The binder covers a surface of the target, a RES domain-containing protein from Alphaproteobacteria, made up of an exposed β-strand edge and the helices and loops around it. Everything said here about structures and binding comes from computation rather than measurement.

Target sequence: MRYTGLLYRALNPVYARDPMSGEGARRNGGRFNRPGRETLYTALAPDTAIREANQVGDLQPTTLVAYRADIGPLLDGRDSGLLAQYEFKPSMLADKGWRMKALLGEPVPTQELAETMIADGFAGLFVPSFVRGAGPDDVNLVLWQWDGMLELIDDDGRLSKPPQ

Starting binder, an 88-residue minibinder: MTEEEFQKALRELAEALADYKARGIKQVVIKLPDDVTEEQIERIKEVVRREAGDDINVLLVIVFASPEIYDAFRERGYLVIDFGEGIQ

Predicted complex (target, then binder):
């Protein structure tokens, strides 16, 4: 499938210097990327992105970044039938222990799933948001490839100015 | 933003949040000035906690890169305001 529309990321204002880079995820690994795999973690709605980054009840301000997307091919991780073809259950997407497994050098099932989907030629994966307060309308799009398919929105050049 | 301008904006925010609460508005996003300091952020958070409490879900955002983002928040049911400029 393909997605055309807006995508969002909520970034710490101090570190929002390169919103097109997946380098942080590449360096550290993430739920859906092994260390070494450049990855962008985006959301389909602006409030979803903020909830992912800052836990809503803390009132911490964020730099909200938006992109125009025309991106594919994508997989829909909200489709349990699709996940079953990868021998994966929806509950496994929410693996709360992935950070500890990564630190211990153990296999991380969500990272292994990502590598299989990448090898099958997919640029990204829709997943539900797993953060506290998320509802059924809170959806993330994990991106492994976005060259030529994602355009940063910066109408006033505001993203090039560091916070003071 | 001068301290005088900031104080005026804080009073306006407090009045706006009280009005929103009375009108039953549940979700608000506040765009902060690009040059807001950490001290100013803490003062804004204090006003939000006092006036909105648990009655209004408030989000604070420093950068909107495009007017399209305002519409995206509205589609999610948020009232959008710029700190110091009122309702958008």
């Amino acid at each position: 499938m393909r997605y055309t529309g807006l995508l969002y990321r909520a970034l710490n204002p101090v570190y929002a210097r390169d919103p097109m880079s997946g380098e942080g995820a590449r360096r550290n690994g993430g739920r859906f990327n092994r260390p070494g795999r450049e990855t962008l973690y985006t959301a389909l709605a602006p409030d979803t992105a903020i909830r992912e980054a800052n836990q809503v009840g803390d009132l911490q301000p964020t730099t909200l970044v938006a992109y125009r997307a025309d991106i594919g091919p994508l997989l829909d991780g909200r489709d349990s039938g699709l996940l079953a073809q990868y021998e994966f259950k929806p509950s496994m997407l929410a693996d709360k222990g992935w950070r500890m497994k990564a630190l211990l050098g153990e296999p991380v099932p969500t990272q292994e799933l990502a590598e299989t989907m990448i090898a099958d030629g997919f640029a990204g994966l829709f997943v539900p948001s797993f953060v506290r307060g998320a509802g059924p309308d809170d959806v993330n799009l994990v991106l492994w490839q976005w060259d030529g398919m994602l355009e940063l929105i910066d109408d006033d050049g505001r993203l090039s100015k560091p916070p003071q | 933003m001068t301290e005088e301008e900031f104080q005026k904006a804080l009073r306006e925010l407090a009045e706006a949040l009280a009005d929103y609460k009375a009108r039953g508005i549940k979700q608000v996003v506040i765009k902060l000035p690009d040059d807001v300091t950490e001290e100013q952020i803490e003062r804004i958070k204090e006003v939000v906690r006092r006036e909105a409490g648990d009655d209004i879900n408030v989000l604070l955002v420093i950068v909107f890169a495009s007017p399209e983002i305002y519409d995206a928040f509205r589609e999610r049911g948020y009232l959008v305001i710029d700190f110091g400029e009122g309702i958008q």

The binder's second strand pairs with the target's backbone at Thr62. Its second helix lies against target Leu59 and Pro61, and its third helix against target Pro46 and Asp47. Each step alters the reference, the best design so far, and is compared with it.

## Step 1

I41V+R49E+I69G alters binder Ile41, which rests on target Pro61, Arg49, which grazes target Leu59, and Ile69, which meets target Ala66. The design ranks lower and is set aside. Val41 still reaches Pro61, but Glu49 and Gly69 make no lasting contact. Glycine may cost both packing and helix stability, though its share is not isolated.

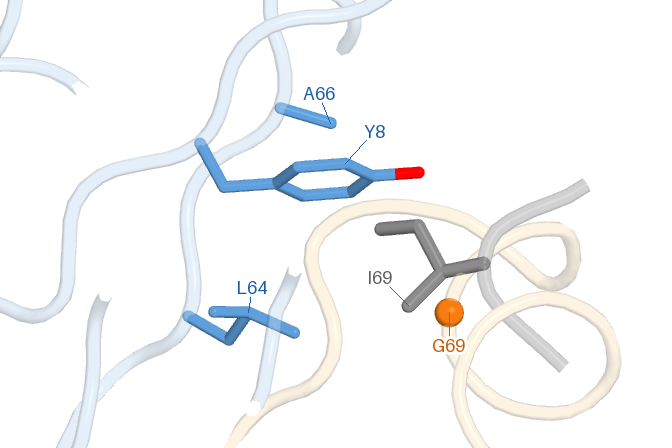
The I69G change near target Tyr8, Leu64 and Ala66, with the old side chain in gray, the new in orange and target residues in blue. Throughout, dashed lines are the polar contacts of just the one model drawn; the text goes by what most predictions agree on, which may be fewer bonds.

## Step 2

In I62W+A65G+S66K, binder Ile62 starts out against target Pro13, with a backbone bond to target Thr62, while Ala65 and Ser66 lightly brush target Asp155. Predicted binding is stronger, and this becomes the reference. Trp62 spreads across target Pro13, Pro61, Thr62 and Thr63 and adds a backbone bond to target Leu64, while the other two positions stay peripheral. Broader coverage and longer strand pairing probably help, although the changes are not tested separately.

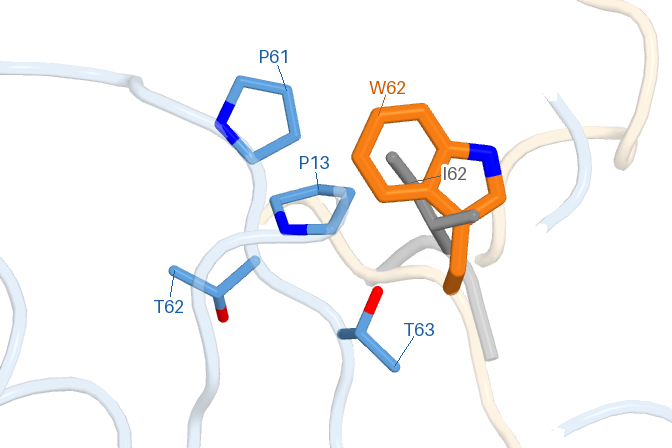
I62W with target Pro13, Pro61, Thr62 and Thr63.

## Step 3

F64I replaces a strand residue that contacts target Thr63, Arg158 and Leu159. The design is predicted to bind more tightly, and the change is carried forward. Ile64 keeps the backbone bond to target Leu64 and trades Arg158 for target Val65 and Asp154. Its branched side chain suits a strand and may fit more snugly here.

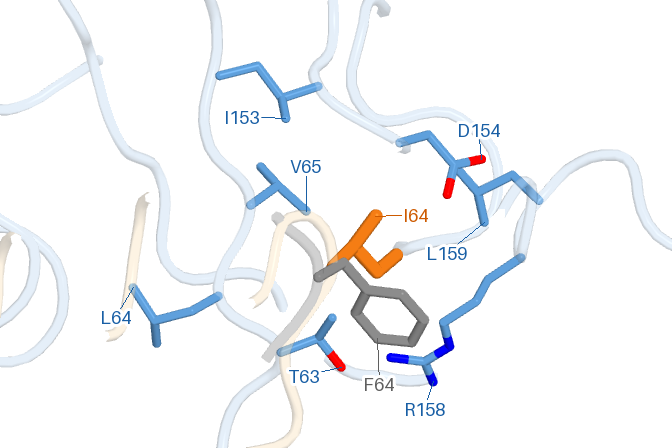
F64I among target Thr63, Val65, Asp154, Arg158 and Leu159.

## Step 4

P67M+I69P+Y78A changes binder Pro67, just within reach of target Asp155, Ile69, seated on target Tyr8, Leu64, Val65 and Ala66, and Tyr78, against target Asp47. It comes out far behind in the prediction and is dropped. Met67 and Ala78 lose touch with the target. Pro69 bonds to Tyr8 through its backbone and meets target Ile153, but leaves the hydrophobic seat. Lost packing and a proline-strained helix are plausible causes.

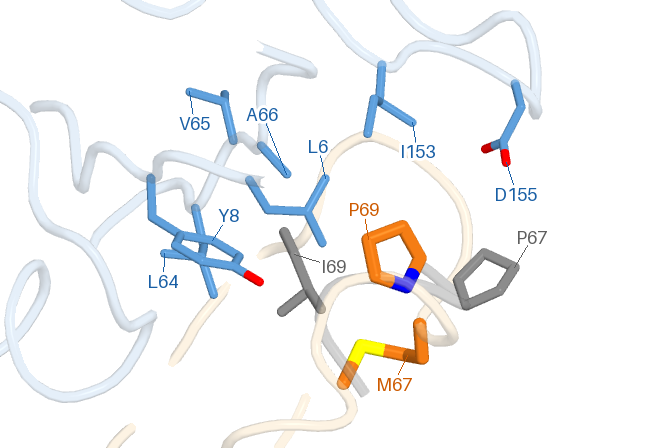
I69P and P67M near target Tyr8, Leu64, Val65, Ala66 and Asp155.

## Step 5

K45R+A72V+R76L involves binder Lys45, at target Leu59 and Gln60, Ala72, at target Tyr8 and Pro46, and Arg76, which forms salt bridges with target Asp47 and Asp138. By the model, this design is much less likely to bind, so the reference stands. Arg45 bonds to the target backbone, but Val72 and Leu76 touch only Pro46. Leucine cannot pair with the aspartates, which probably accounts for part of the loss.

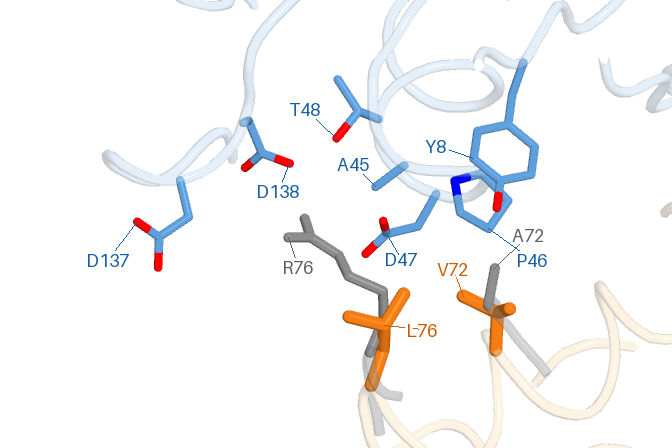
R76L and A72V with target Tyr8, Pro46, Asp47 and Asp138.

## Step 6

L60H changes a strand leucine lying against target Leu59 and Pro61. Predicted binding is much weaker, and leucine stays. His60 keeps Pro61 and bonds to the backbone of target Thr62, but Leu59 loses its packing with binder positions 45, 48 and 60. The polar ring appears to disrupt a shared hydrophobic cluster.

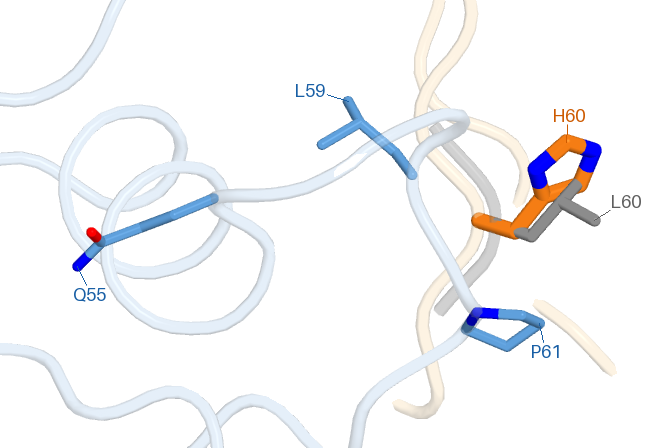
L60H beside target Leu59 and Pro61.

## Step 7

L60F+I64Q+A72Y alters the same leucine, along with binder Ile64, at target Thr63, Val65, Asp154 and Leu159, and Ala72, at target Tyr8 and Pro46. The design ranks lower and is not kept. Phe60 retains leucine's partners, Gln64 exchanges Val65 and Asp154 for target Arg158, and Tyr72 leaves Tyr8 and hydrogen-bonds to target Asp47. The contacts do not single out a cause.

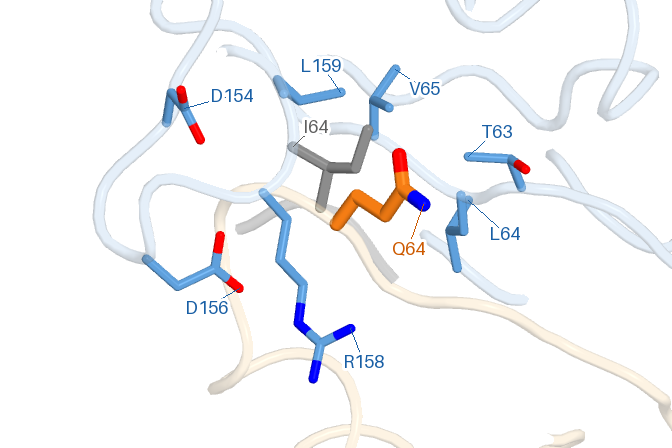
I64Q with target Thr63, Val65, Asp154, Arg158 and Leu159.

## Step 8

I64Y+E68K+F73Y changes binder Ile64 at the strand pairing, Glu68, salt-bridged to target Arg68, and Phe73, against target Pro46, Asp47 and Ile50. The result falls far behind in the prediction and is discarded. The model cannot place this binder with confidence, so its contacts are unknown. Lysine facing an arginine, or an added hydroxyl at position 73, could be unfavorable.

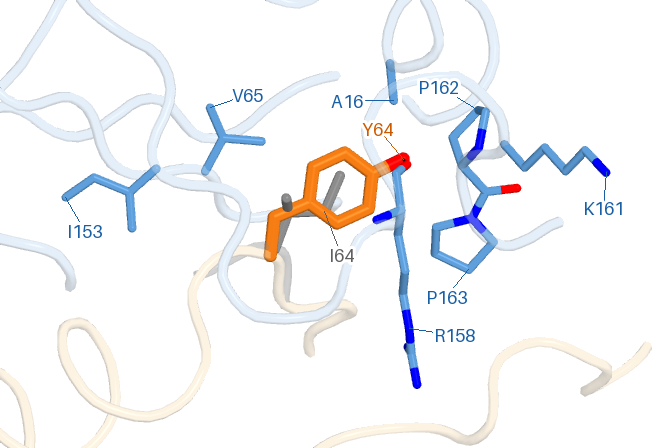
I64Y with target Val65, Ile153 and Arg158 among the residues drawn.

## Step 9

L59M+G65V+R76Y replaces binder Leu59, against target Asp47 and Ile50, Gly65, at the fringe of target Ile153, and the salt-bridging Arg76. The design is far less likely to bind, by the model, and is left behind. No reliable arrangement of the complex emerges. Losing the positive charge may contribute, as may restricting the glycine loop.

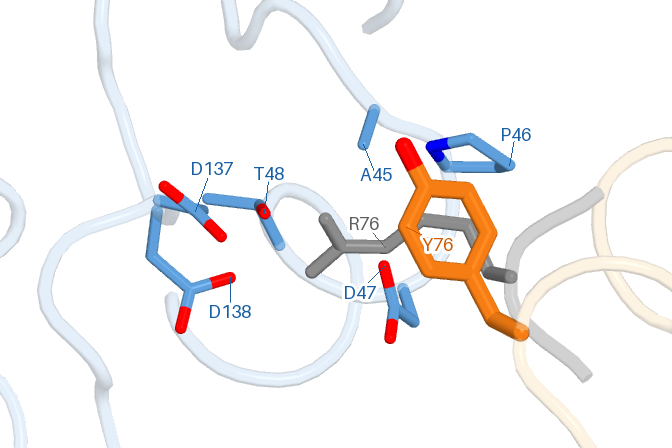
R76Y near target Pro46, Asp47 and Asp138.

## Step 10

V61A+I69V+R76W acts on binder Val61, against target Ile50 and Leu64, Ile69, in its seat by target Tyr8, and Arg76, between the target aspartates. It ranks far lower, leaving the reference unchanged. The binding geometry is again uncertain. Shrinking two hydrophobic side chains and removing a charge could each do harm.

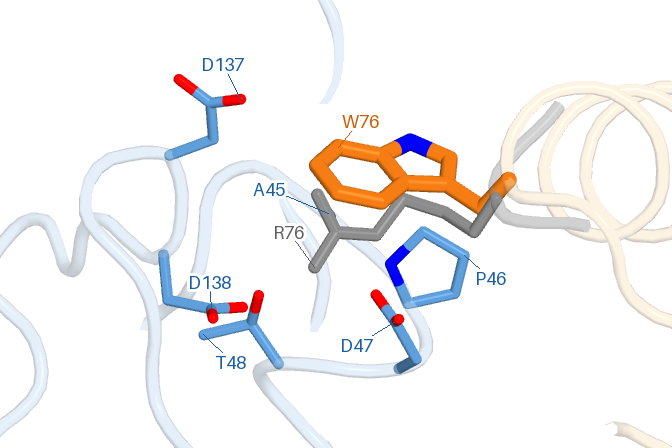
R76W near target Asp47, Thr48 and Asp138.

## Step 11

I41Y+W62E+R76K changes binder Ile41, on target Pro61, Trp62, spanning target Pro13 and Pro61 to Thr63, and Arg76, which also hydrogen-bonds to target Thr48 and Asp137. The design is predicted to bind much more weakly and is not retained. Tyr41 still meets Pro61. Glu62 keeps the strand bonds and gains a salt bridge to target Arg158 but gives up the ring's packing, while Lys76 reaches only target Asp47. The new charge pair seems a poor exchange for these losses.

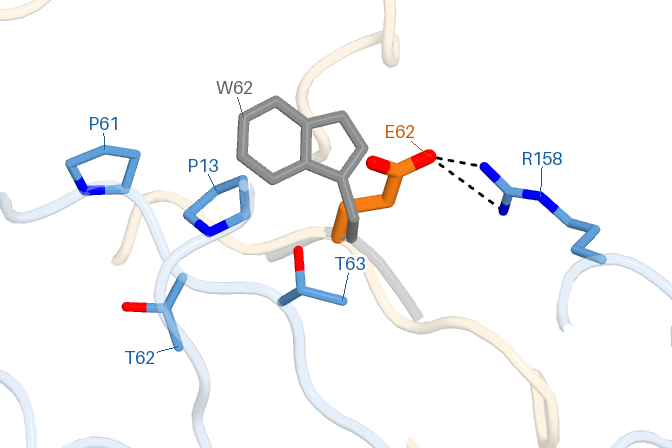
W62E with target Pro13, Pro61, Thr63 and Arg158.

## Step 12

Y78R replaces a tyrosine on the binder's third strand that leans against target Asp47. Predicted binding is much weaker, so tyrosine remains. Arg78 forms a salt bridge with Asp47 but also approaches target Arg51. Repulsion there, together with loss of the aromatic ring, may outweigh the attraction.

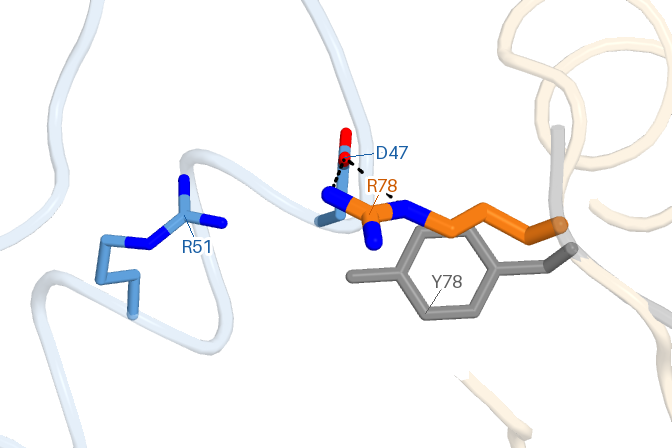
Y78R with target Asp47 and Arg51.

## Step 13

L60I swaps the leucine at target Leu59 and Pro61 for its isomer. The design comes out behind in the prediction and is set aside. Ile60 touches the same residues, so the contacts do not explain the drop. With histidine and phenylalanine also appearing in lower-ranked designs, leucine's shape may matter here.

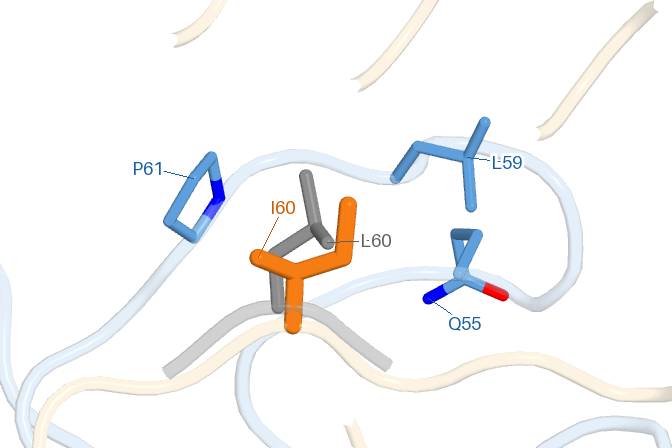
L60I beside target Leu59 and Pro61.

## Step 14

R76H changes only the arginine that links target Asp47, Thr48, Asp137 and Asp138. This design is predicted to bind more weakly, and arginine stays. His76 touches just target Ala45. Shorter and mostly uncharged, it loses the whole polar network, suggesting that arginine's reach and charge both count.

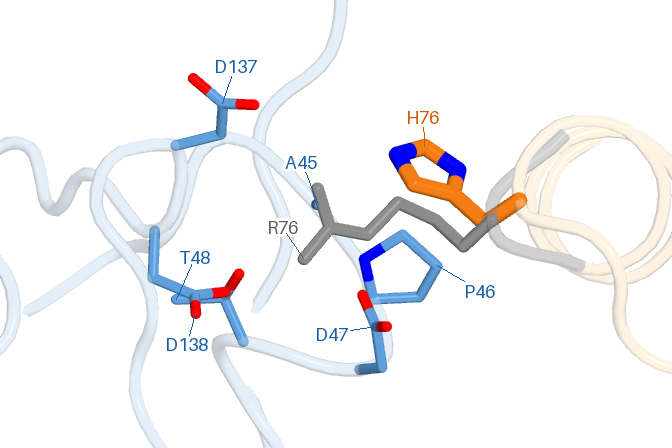
R76H with target Ala45, Asp47, Thr48, Asp137 and Asp138.

## Step 15

K45R+V48F+I64V alters binder Lys45 and Val48, both against target Leu59, and Ile64, at target Thr63, Val65, Asp154 and Leu159. The design ranks far lower and is dropped. Arg45 and Phe48 still contact Leu59, and Val64 loses only Thr63. These modest differences do not account for so large a fall, although phenylalanine might crowd the cluster.

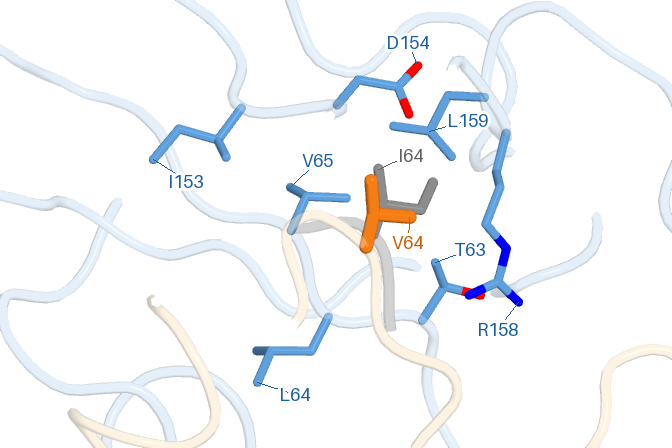
I64V among target Thr63, Val65, Asp154 and Leu159.

## Step 16

V36I+I64Y+P67K changes binder Val36, which has no persistent target contact, Ile64, on the paired strand, and Pro67, which skims target Asp155. Predicted binding is about the same, and the reference is kept. Ile36 and Lys67 remain marginal, while Tyr64 contacts target Thr63, Arg158 and Leu159. Tyrosine thus seems tolerable here, pointing toward the other changes, or the combination, in step 8.

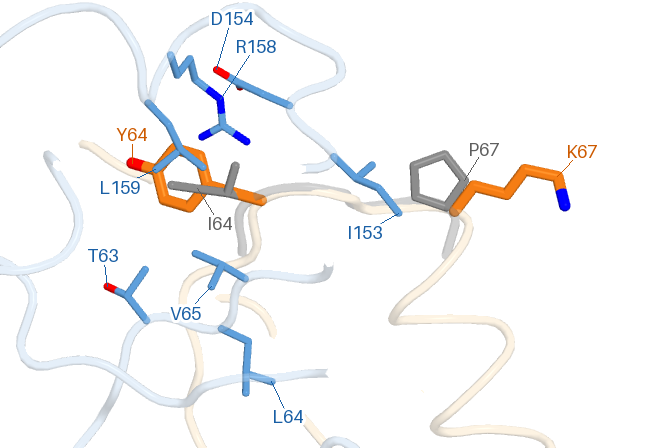
I64Y and P67K with target Thr63, Val65, Arg158 and Leu159.

## Step 17

P67K+E68V+F73L changes binder Pro67, near target Asp155, Glu68, which pairs with target Arg68 but also sits near that aspartate, and Phe73, at target Pro46, Asp47 and Ile50. The design comes out ahead in the prediction and becomes the reference. The backbones of binder Lys66, Lys67 and Val68 now hydrogen-bond to Asp155. Val68 stays against target Leu6 and Ile153, and Leu73 keeps only Pro46. Replacing proline frees a backbone NH and removing glutamate relieves repulsion, which together may let Asp155 cap the helix. No single change can be credited.

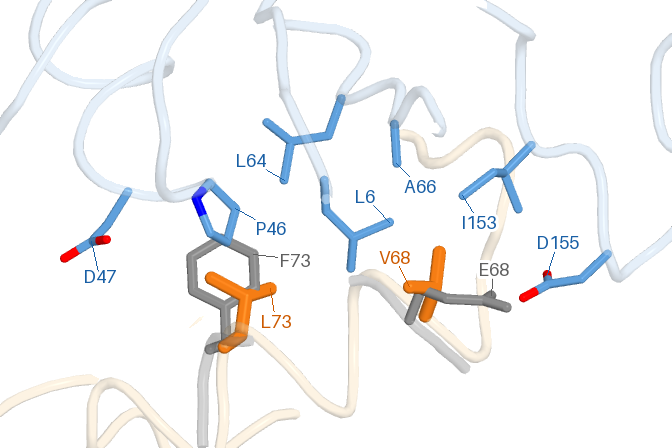
E68V and F73L with target Leu6, Pro46, Ile153 and Asp155.

## What the predictions favor

The best design comes from step 17 and combines I62W+F64I+A65G+S66K+P67K+E68V+F73L. It ranks far above the start, and its interface is modelled with confidence.

Final sequence: MTEEEFQKALRELAEALADYKARGIKQVVIKLPDDVTEEQIERIKEVVRREAGDDINVLLVWVIGKKVIYDALRERGYLVIDFGEGIQ

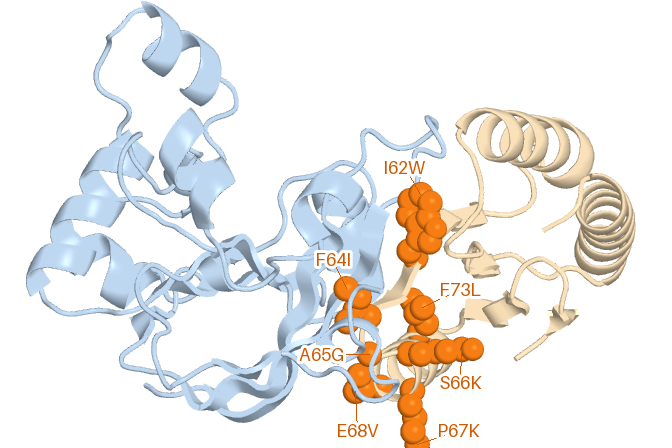
The whole final complex, with the target in pale blue, the binder in pale orange and side chains that differ from the start as orange spheres.

The predictions favor a binder strand that pairs with target Thr62 and Leu64, carrying a broad aromatic ring at position 62 and isoleucine at 64, where tyrosine also seems tolerated. Binder Leu60, supported by Ile41 and Val48, covers target Leu59 and Pro61. In the third helix, Ile69 supplies hydrophobic bulk by target Tyr8 and Ala66, Arg76 spans target Asp47 and Asp138, and the first turn offers backbone NH groups to target Asp155, with a nonpolar residue at 68. Tyrosine at 78 completes the contact with Asp47.

The clearest things to avoid, by the model, are histidine or isoleucine at binder position 60, loss of arginine at 76, and arginine at 78 beside target Arg51. Evidence from combined changes also argues against glycine or proline at 69 and glutamate at 62.